# Antibody mutations against bacterial aspartate dehydrogenase

Target, bacterial aspartate dehydrogenase: MKFVEKISQKFSKHEKQYDSNCEEPVIRCSICTGEQVAGFLNLSTGKFEEVMLIRTSQDLENFQSEYGITGTIKKIY

Starting antibody Fv, numbered sequentially along each chain: VH: QVQLQQSGPELVKPGASVKMSCKASGYDITRYYMGWVKQRTGQGLEWIGEILPRFGQPYYNEKFKDKATLTADKSSNTAYMQLSSLTSEDSAVYFCARRRRPGTYDLAYWGQGTTVTVSS VL: DIELTQSPASLSASVGETVTITCRASGNIYGLLAWYQQKQGKSPQLLVYKASNLADGVPSRFSGSGSGTQYSLKINSLQPEDFGSYYCQHSLSEDGITFGGGTKLEIK

A model of the two together, with the target as the first chain:
């Protein structure tokens, strides 16, 4: 019971997934303005799919939690 | 086709509160900030703030942080703004607006506006 | 915070004329400027984003330009439907979005 509830709570925090074989989570950064946009880079086409603005550290935490991202997110410019 | 449908006009007395709605169609409201803009008759556009409905996190223009409360209901695809302690200064048209893409700041989609009239 | 000053505040022009509206920022906004058109009693509509990109459905007689602190919206060969108010906007403020004061374009 408690183990199953713990697992369910963990997985319910990750309502969305991404395919790490096909795309990479990145933060696109503007050197001039400091603007940051979280999203996914398609590894075969190079196309960037925007997901959300990153205005605060909470936004970054939300992006990571939503998509189950546990490693360091690469910044691109 | 993205559409933002706002609730109807409100005639309210000073000191009261009003809550207006902005119902989105054609997209998932949780993916985009929903912004709110005030315009008094014959005046310019004034930024109130925005909310990201996925997380319920509002961001306010400092001028409006004690006046406006932004919320959202993901299940009805609807954003809300409540204005409290109304005065004649709050009589205006209020717009909801959505960004063109998640990572941009330009407001590409606008509701039709909700007129609030505060009178005794 | 970076303020936006539009000029002129109002402008009268005839159908067929070419007009230019300016927006000056009190600091560099790096081309991240939008223009909106608002007709009397209607919602604003996005005309230009990132200083010079026309939004979908905007006629090519509209053009935006500028960089740094100086930006312009040019309307070639005015049509009757172009009369109304125009606003510039940036989003580099700590409080979020900042609008210019507006320019009212009236028929002469």

All structures and binding outcomes here come from computation, and none is measured.

## Mutant 1: heavy-chain L to I at position 52, F to N at 55, Y to L at 59; light-chain L to R at 92

Problem: Would this mutant bind more weakly or more strongly than the starting design, our first template?

Solution: More weakly, the prediction says. In the template, heavy-chain F55 rests against target N62, heavy-chain Y59 hydrogen-bonds to target D59, and light-chain L92 contacts target T33 and E35. Removing two aromatic rings may cost packing, but the mutant has no reliable pose to check. The template stays.

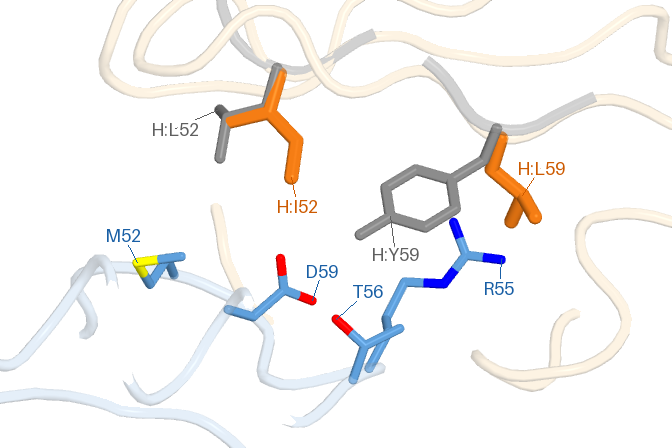
Heavy-chain Y to L at position 59 and L to I at 52, overlaid on the template's pose near target M52, R55 and D59, with old side chains gray, new ones orange and target residues blue. Only one of the repeated predictions is pictured each time, with dashes for its possible hydrogen bonds; some don't hold up in repeat predictions, and the text doesn't count them.

## Mutant 2: heavy-chain L to F at position 52; light-chain S to L at 91

Problem: Should this pair go into the affinity-maturation round?

Solution: Yes; it is predicted to boost binding. Light-chain S91 only grazes target E35, whereas the larger, hydrophobic L91 lies against target L53 and R55. Heavy-chain position 52 remains marginal, brushing target V51 instead of M52. Elsewhere, light-chain K50 gains a salt bridge to target E35, while heavy-chain Y33 leaves target L53. Neither mutation is tested alone, and both enter the template.

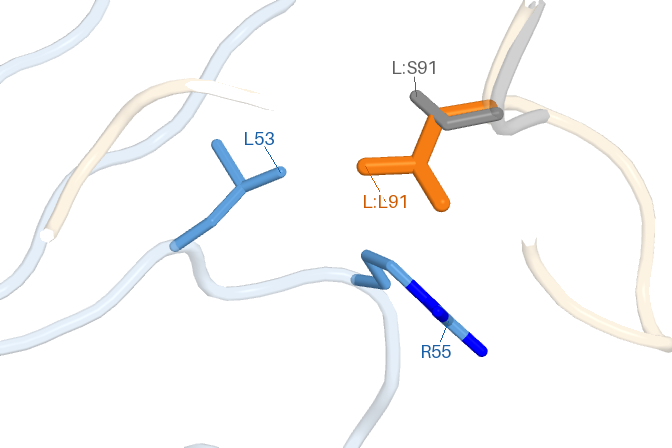
Light-chain S to L at position 91 beside target L53 and R55, with the old binder overlaid on the new pose.

## Mutant 3: heavy-chain P to H at position 102

Problem: Is this mutation neutral as far as binding goes?

Solution: No, it is predicted to be very detrimental. Heavy-chain P102 sits against target strand residues E50 and V51, and its rigid ring may shape CDR-H3 to fit them. The histidine mutant cannot be placed confidently and is dropped.

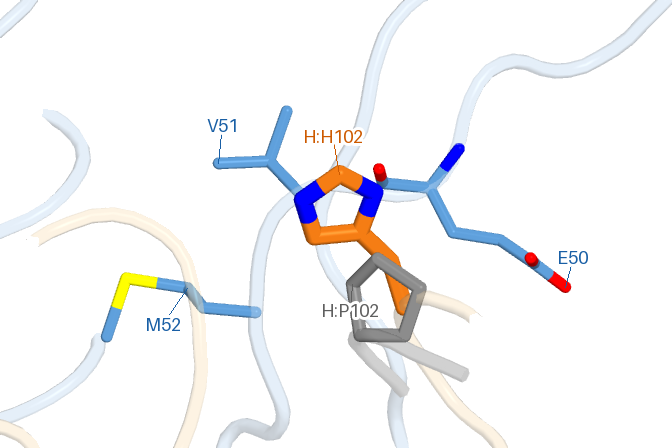
Heavy-chain P to H at position 102 near target E50, V51 and M52.

## Mutant 4: heavy-chain T to G at position 104; light-chain S to V at 93, E to L at 94, I to L at 97

Problem: Would these mutations help or hurt the interaction?

Solution: Help, by a large predicted margin. Light-chain S93 only skims target R55, and light-chain E94 makes no lasting contact. Both replacements form backbone hydrogen bonds to target E35, with the valine covering target L53 and R55 and the leucine target E35 and R55. Nonpolar side chains plausibly suit target L53 and the carbon stems of those charged residues.

Heavy-chain Y33 also regains target L53 and hydrogen-bonds to its backbone. Heavy-chain position 104 stays peripheral, and light-chain position 97 still has no steady contact. All four mutations enter the template as a group.

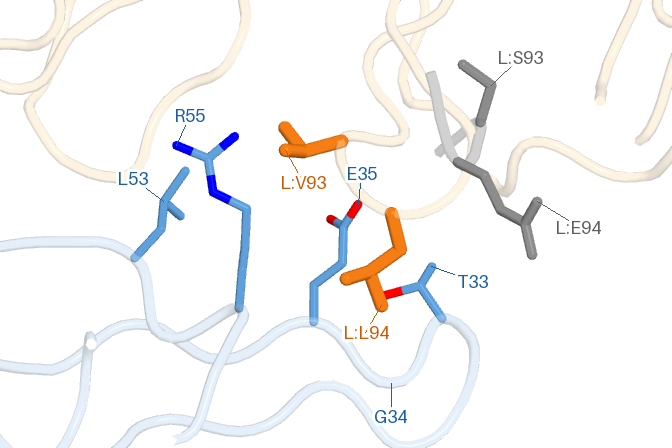
Light-chain S to V at position 93 and E to L at 94, overlaid on the new pose near target E35, L53 and R55.

## Mutant 5: heavy-chain R to H at position 99, P to Y at 102, Y to H at 105; light-chain L to R at 32

Problem: Would binding be weaker or stronger than the template's?

Solution: Much weaker, as modelled. In the template, heavy-chain R99 sits near like-charged target R55, heavy-chain Y105 contacts target E35 and L53, and light-chain L32 grazes target T33. No dependable pose emerges, though mutant 3 makes the lost proline a suspect. Nothing is kept.

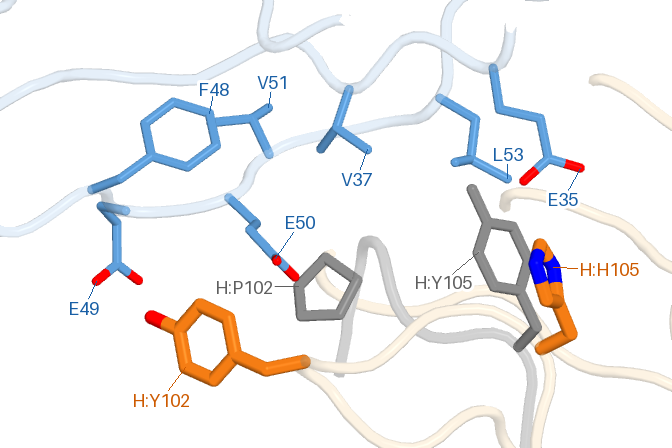
Heavy-chain P to Y at position 102 and Y to H at 105, on the template's pose near target E35, E50 and L53.

## Mutant 6: heavy-chain F to I at position 55; light-chain V to K at 93

Problem: Do these mutations belong in affinity maturation?

Solution: No; they are expected to undermine binding severely. Heavy-chain F55 spans target M52, N62 and E66, which isoleucine may cover poorly. Light-chain K93 would bring positive charge beside target R55. The mutant's placement is uncertain, so both explanations are inferences.

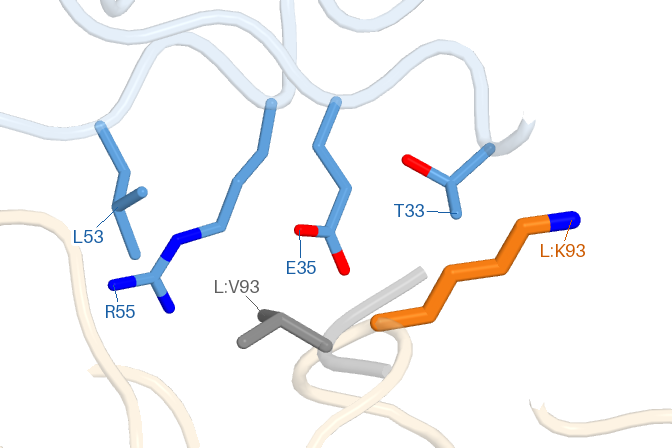
Light-chain V to K at position 93 near target E35, L53 and R55.

## Mutant 7: heavy-chain G to D at position 104

Problem: Is this a neutral change for binding?

Solution: No, the computed loss is large, so glycine stays. Both residues only brush target E50, and the contacts do not explain the result. Aspartate might repel that glutamate or restrict the loop's backbone.

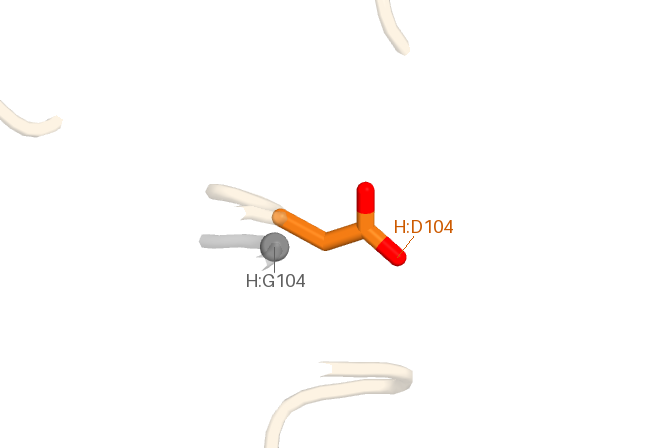
Heavy-chain G to D at position 104, with no target residue close enough to draw.

## Mutant 8: heavy-chain Y to A at position 59, P to G at 102

Problem: Would this pair help or hurt?

Solution: Hurt, badly, in the prediction, with no trustworthy pose. Alanine cannot reproduce the tyrosine's hydrogen bond to target D59, and glycine may loosen the loop that meets target E50 and V51. The template is unchanged.

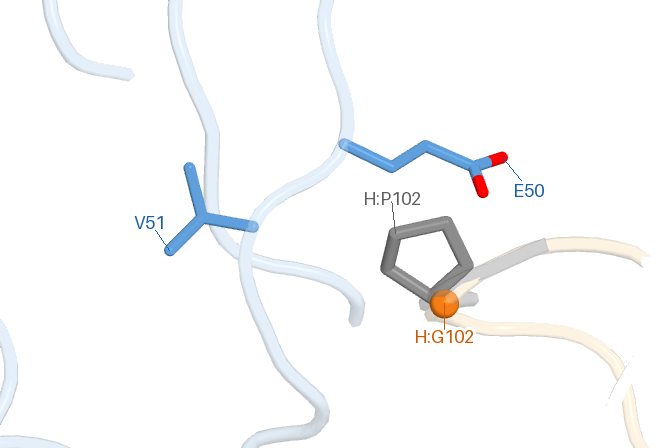
Heavy-chain P to G at position 102, on the template's pose beside target E50 and V51.

## Mutant 9: heavy-chain R to N at position 31; light-chain L to K at 92

Problem: Would this mutant bind more weakly or more strongly?

Solution: Probably neither; predicted binding is roughly equal. Heavy-chain position 31 trades a salt bridge with target E49 for a faint touch on target V51, and light-chain position 92 lets go of target T33. These contacts appear dispensable, but the template stays.

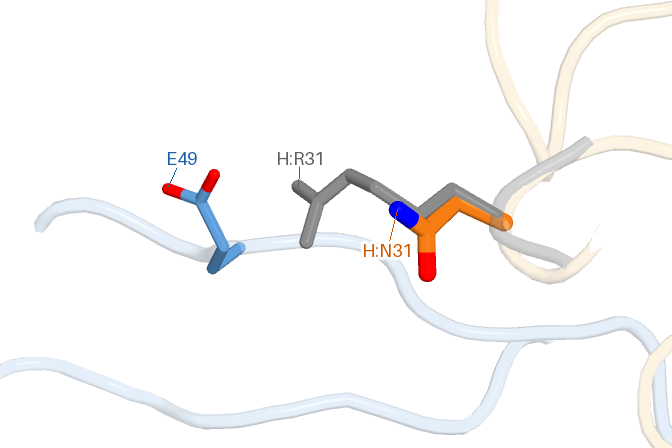
Heavy-chain R to N at position 31 beside target E49.

## Mutant 10: heavy-chain E to Y at position 50, Y to H at 59; light-chain Y to F at 30, L to F at 92

Problem: Should this set go forward to affinity maturation?

Solution: No; modelled binding falls sharply. In the template, heavy-chain E50 forms a salt bridge with target R55, which heavy-chain Y59 also contacts, and both light-chain residues meet target T33. Losing the charge pair may matter, but the pose is unresolved and no mutation is isolated.

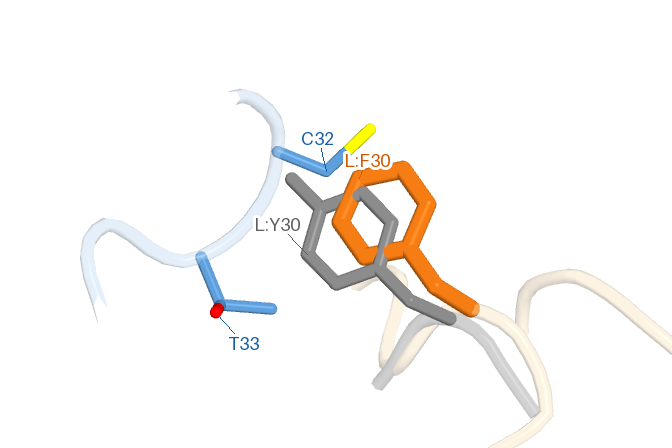
Light-chain Y to F at position 30, on the template's pose beside target C32 and T33.

## Mutant 11: light-chain Y to F at position 30, V to S at 93, L to E at 94, L to I at 97

Problem: Is this combination neutral for binding?

Solution: No, it is computed to be highly detrimental and is discarded. Light-chain positions 93 and 94 lose their hold on target E35, L53 and R55, and light-chain F30 keeps target T33 but not C32. Undoing three of mutant 4's mutations suggests the hydrophobic CDR-L3 matters, although F30 may share the blame.

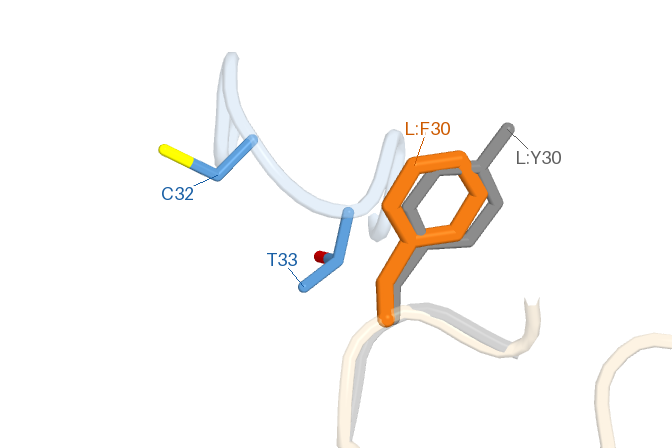
Light-chain Y to F at position 30, overlaid on the mutant's pose near target C32 and T33.

## Mutant 12: heavy-chain Y to F at position 33

Problem: Would this mutation help or hurt the interaction?

Solution: Hurt, with a steep predicted drop. Heavy-chain Y33 leans on target L53 and hydrogen-bonds to its backbone. Phenylalanine lacks only the hydroxyl yet yields no convincing pose, suggesting that this bond anchors the interface. Tyrosine stays.

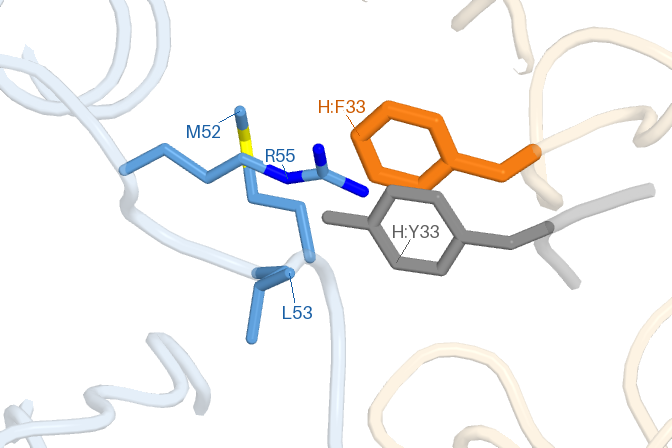
Heavy-chain Y to F at position 33 near target M52, L53 and R55.

## Mutant 13: heavy-chain Y to R at position 59, G to I at 103

Problem: Would these mutations weaken or strengthen binding?

Solution: Weaken it greatly, by prediction. Arginine would replace a tyrosine lying against positively charged target R55, while isoleucine could crowd the spot where heavy-chain G103 makes a backbone hydrogen bond to target E50. No reliable pose confirms either idea, and neither mutation is kept.

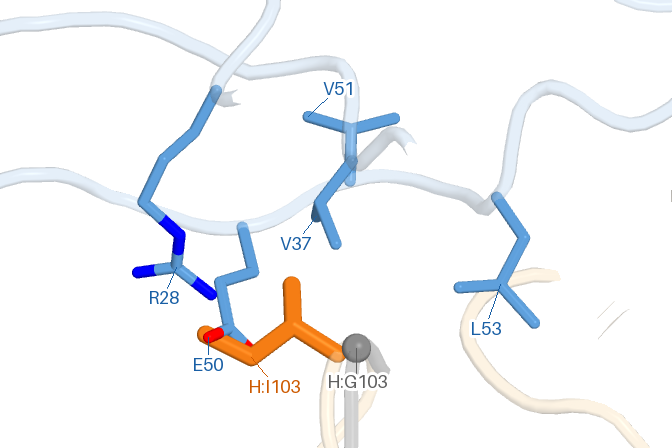
Heavy-chain G to I at position 103, on the template's pose near target V37, E50 and L53.

## Mutant 14: heavy-chain F to Y at position 52, Y to F at 59

Problem: Should affinity maturation include this pair?

Solution: No; expected binding is far poorer, and the pose is uncertain. One mutation adds a polar hydroxyl where heavy-chain F52 now meets hydrophobic target M52. The other removes one from heavy-chain Y59, which hydrogen-bonds to target D59. Either could be responsible.

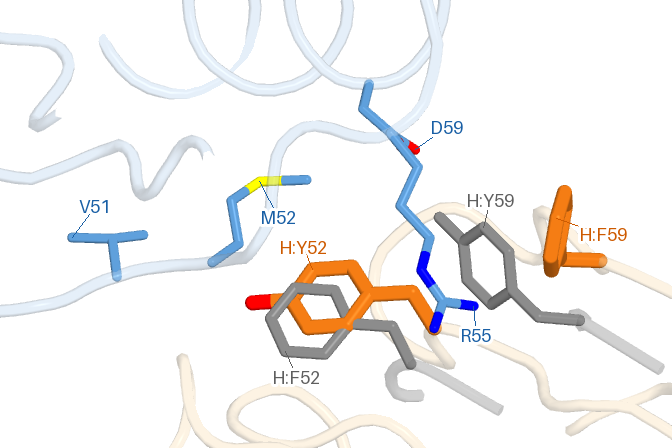
Heavy-chain Y to F at position 59 and F to Y at 52 near target M52, R55 and D59.

## Mutant 15: heavy-chain Y to E at position 33, R to K at 54, F to S at 55; light-chain L to Y at 32

Problem: Are these mutations neutral for binding?

Solution: No, they are modelled as very harmful. They remove the rings contacting target L53 and N62, alter the salt-bridge partner of target E66, and enlarge a residue bordering target T33. The complex cannot be modelled confidently, though mutant 12 suggests losing heavy-chain Y33 could suffice. The template stands.

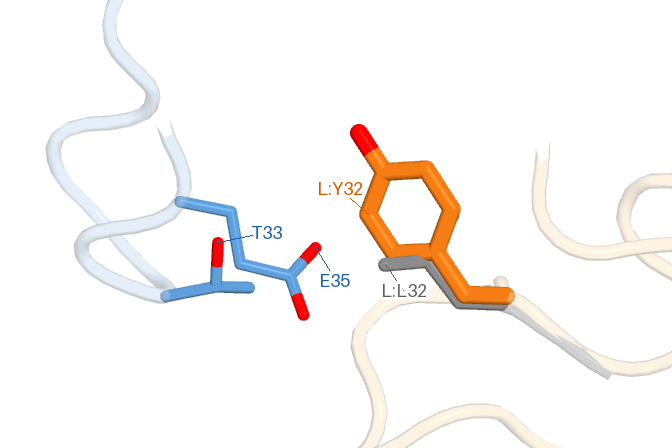
Light-chain L to Y at position 32, on the template's pose near target T33 and E35.

## Mutant 16: heavy-chain G to F at position 103

Problem: Would this mutation help or hurt?

Solution: Hurt; the predicted penalty is large. Phenylalanine spreads across target E50 through L53, but glycine's backbone hydrogen bond to target E50 disappears, as does the bond from heavy-chain Y33 to target L53. Extra packing apparently cannot replace those bonds, so glycine stays.

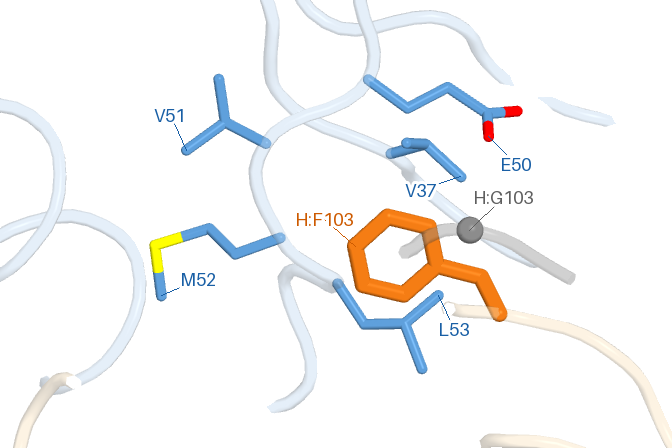
Heavy-chain G to F at position 103 near target V37 and E50 through L53.

## Mutant 17: heavy-chain Y to G at position 105

Problem: Would this mutant bind more weakly or more strongly?

Solution: More strongly, the prediction says, and it becomes the template. Heavy-chain Y105 hydrogen-bonds to target E35 and rests against target E35 and L53, whereas glycine makes no persistent contact. The contacts do not explain the gain; perhaps removing the ring relieves crowding or loop strain.

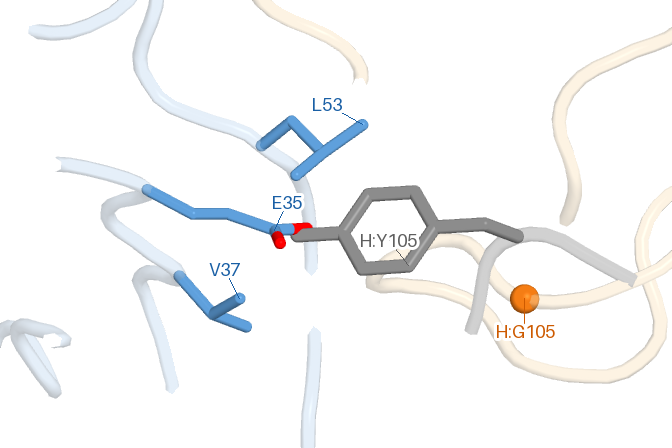
Heavy-chain Y to G at position 105 near target E35, V37 and L53.

## What this target wants from a binder

The best design is mutant 17, which also carries the mutations of mutants 2 and 4 and is predicted to bind far better than the start.

Final sequence: VH: QVQLQQSGPELVKPGASVKMSCKASGYDITRYYMGWVKQRTGQGLEWIGEIFPRFGQPYYNEKFKDKATLTADKSSNTAYMQLSSLTSEDSAVYFCARRRRPGGGDLAYWGQGTTVTVSS VL: DIELTQSPASLSASVGETVTITCRASGNIYGLLAWYQQKQGKSPQLLVYKASNLADGVPSRFSGSGSGTQYSLKINSLQPEDFGSYYCQHLLVLDGLTFGGGTKLEIK

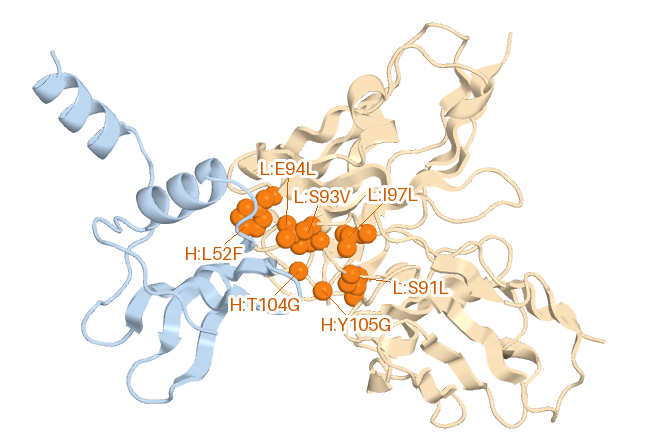
The final complex, with the target pale blue, the binder pale orange and side chains that differ from the start as orange spheres.

The predictions favor a binder centered on target E50 through R55. On the heavy chain, they favor Y33 with its hydroxyl, rigid P102, and glycines at 103, 104 and 105. The best design also pairs heavy-chain E50 with target R55, heavy-chain R101 with target E50, and heavy-chain Y59 with target D59, while heavy-chain F52 and F55 cover target M52. None of those five is tested alone.

On the light chain, grouped mutations favor hydrophobic L91, V93 and L94. In the final model, that valine lies against target L53 and R55, and light-chain L94 against target G34.

The predictions disfavor bulk at heavy-chain position 103, aspartate at 104, replacing the proline at 102 and removing the hydroxyl at 33. More contact does not always mean better predicted binding.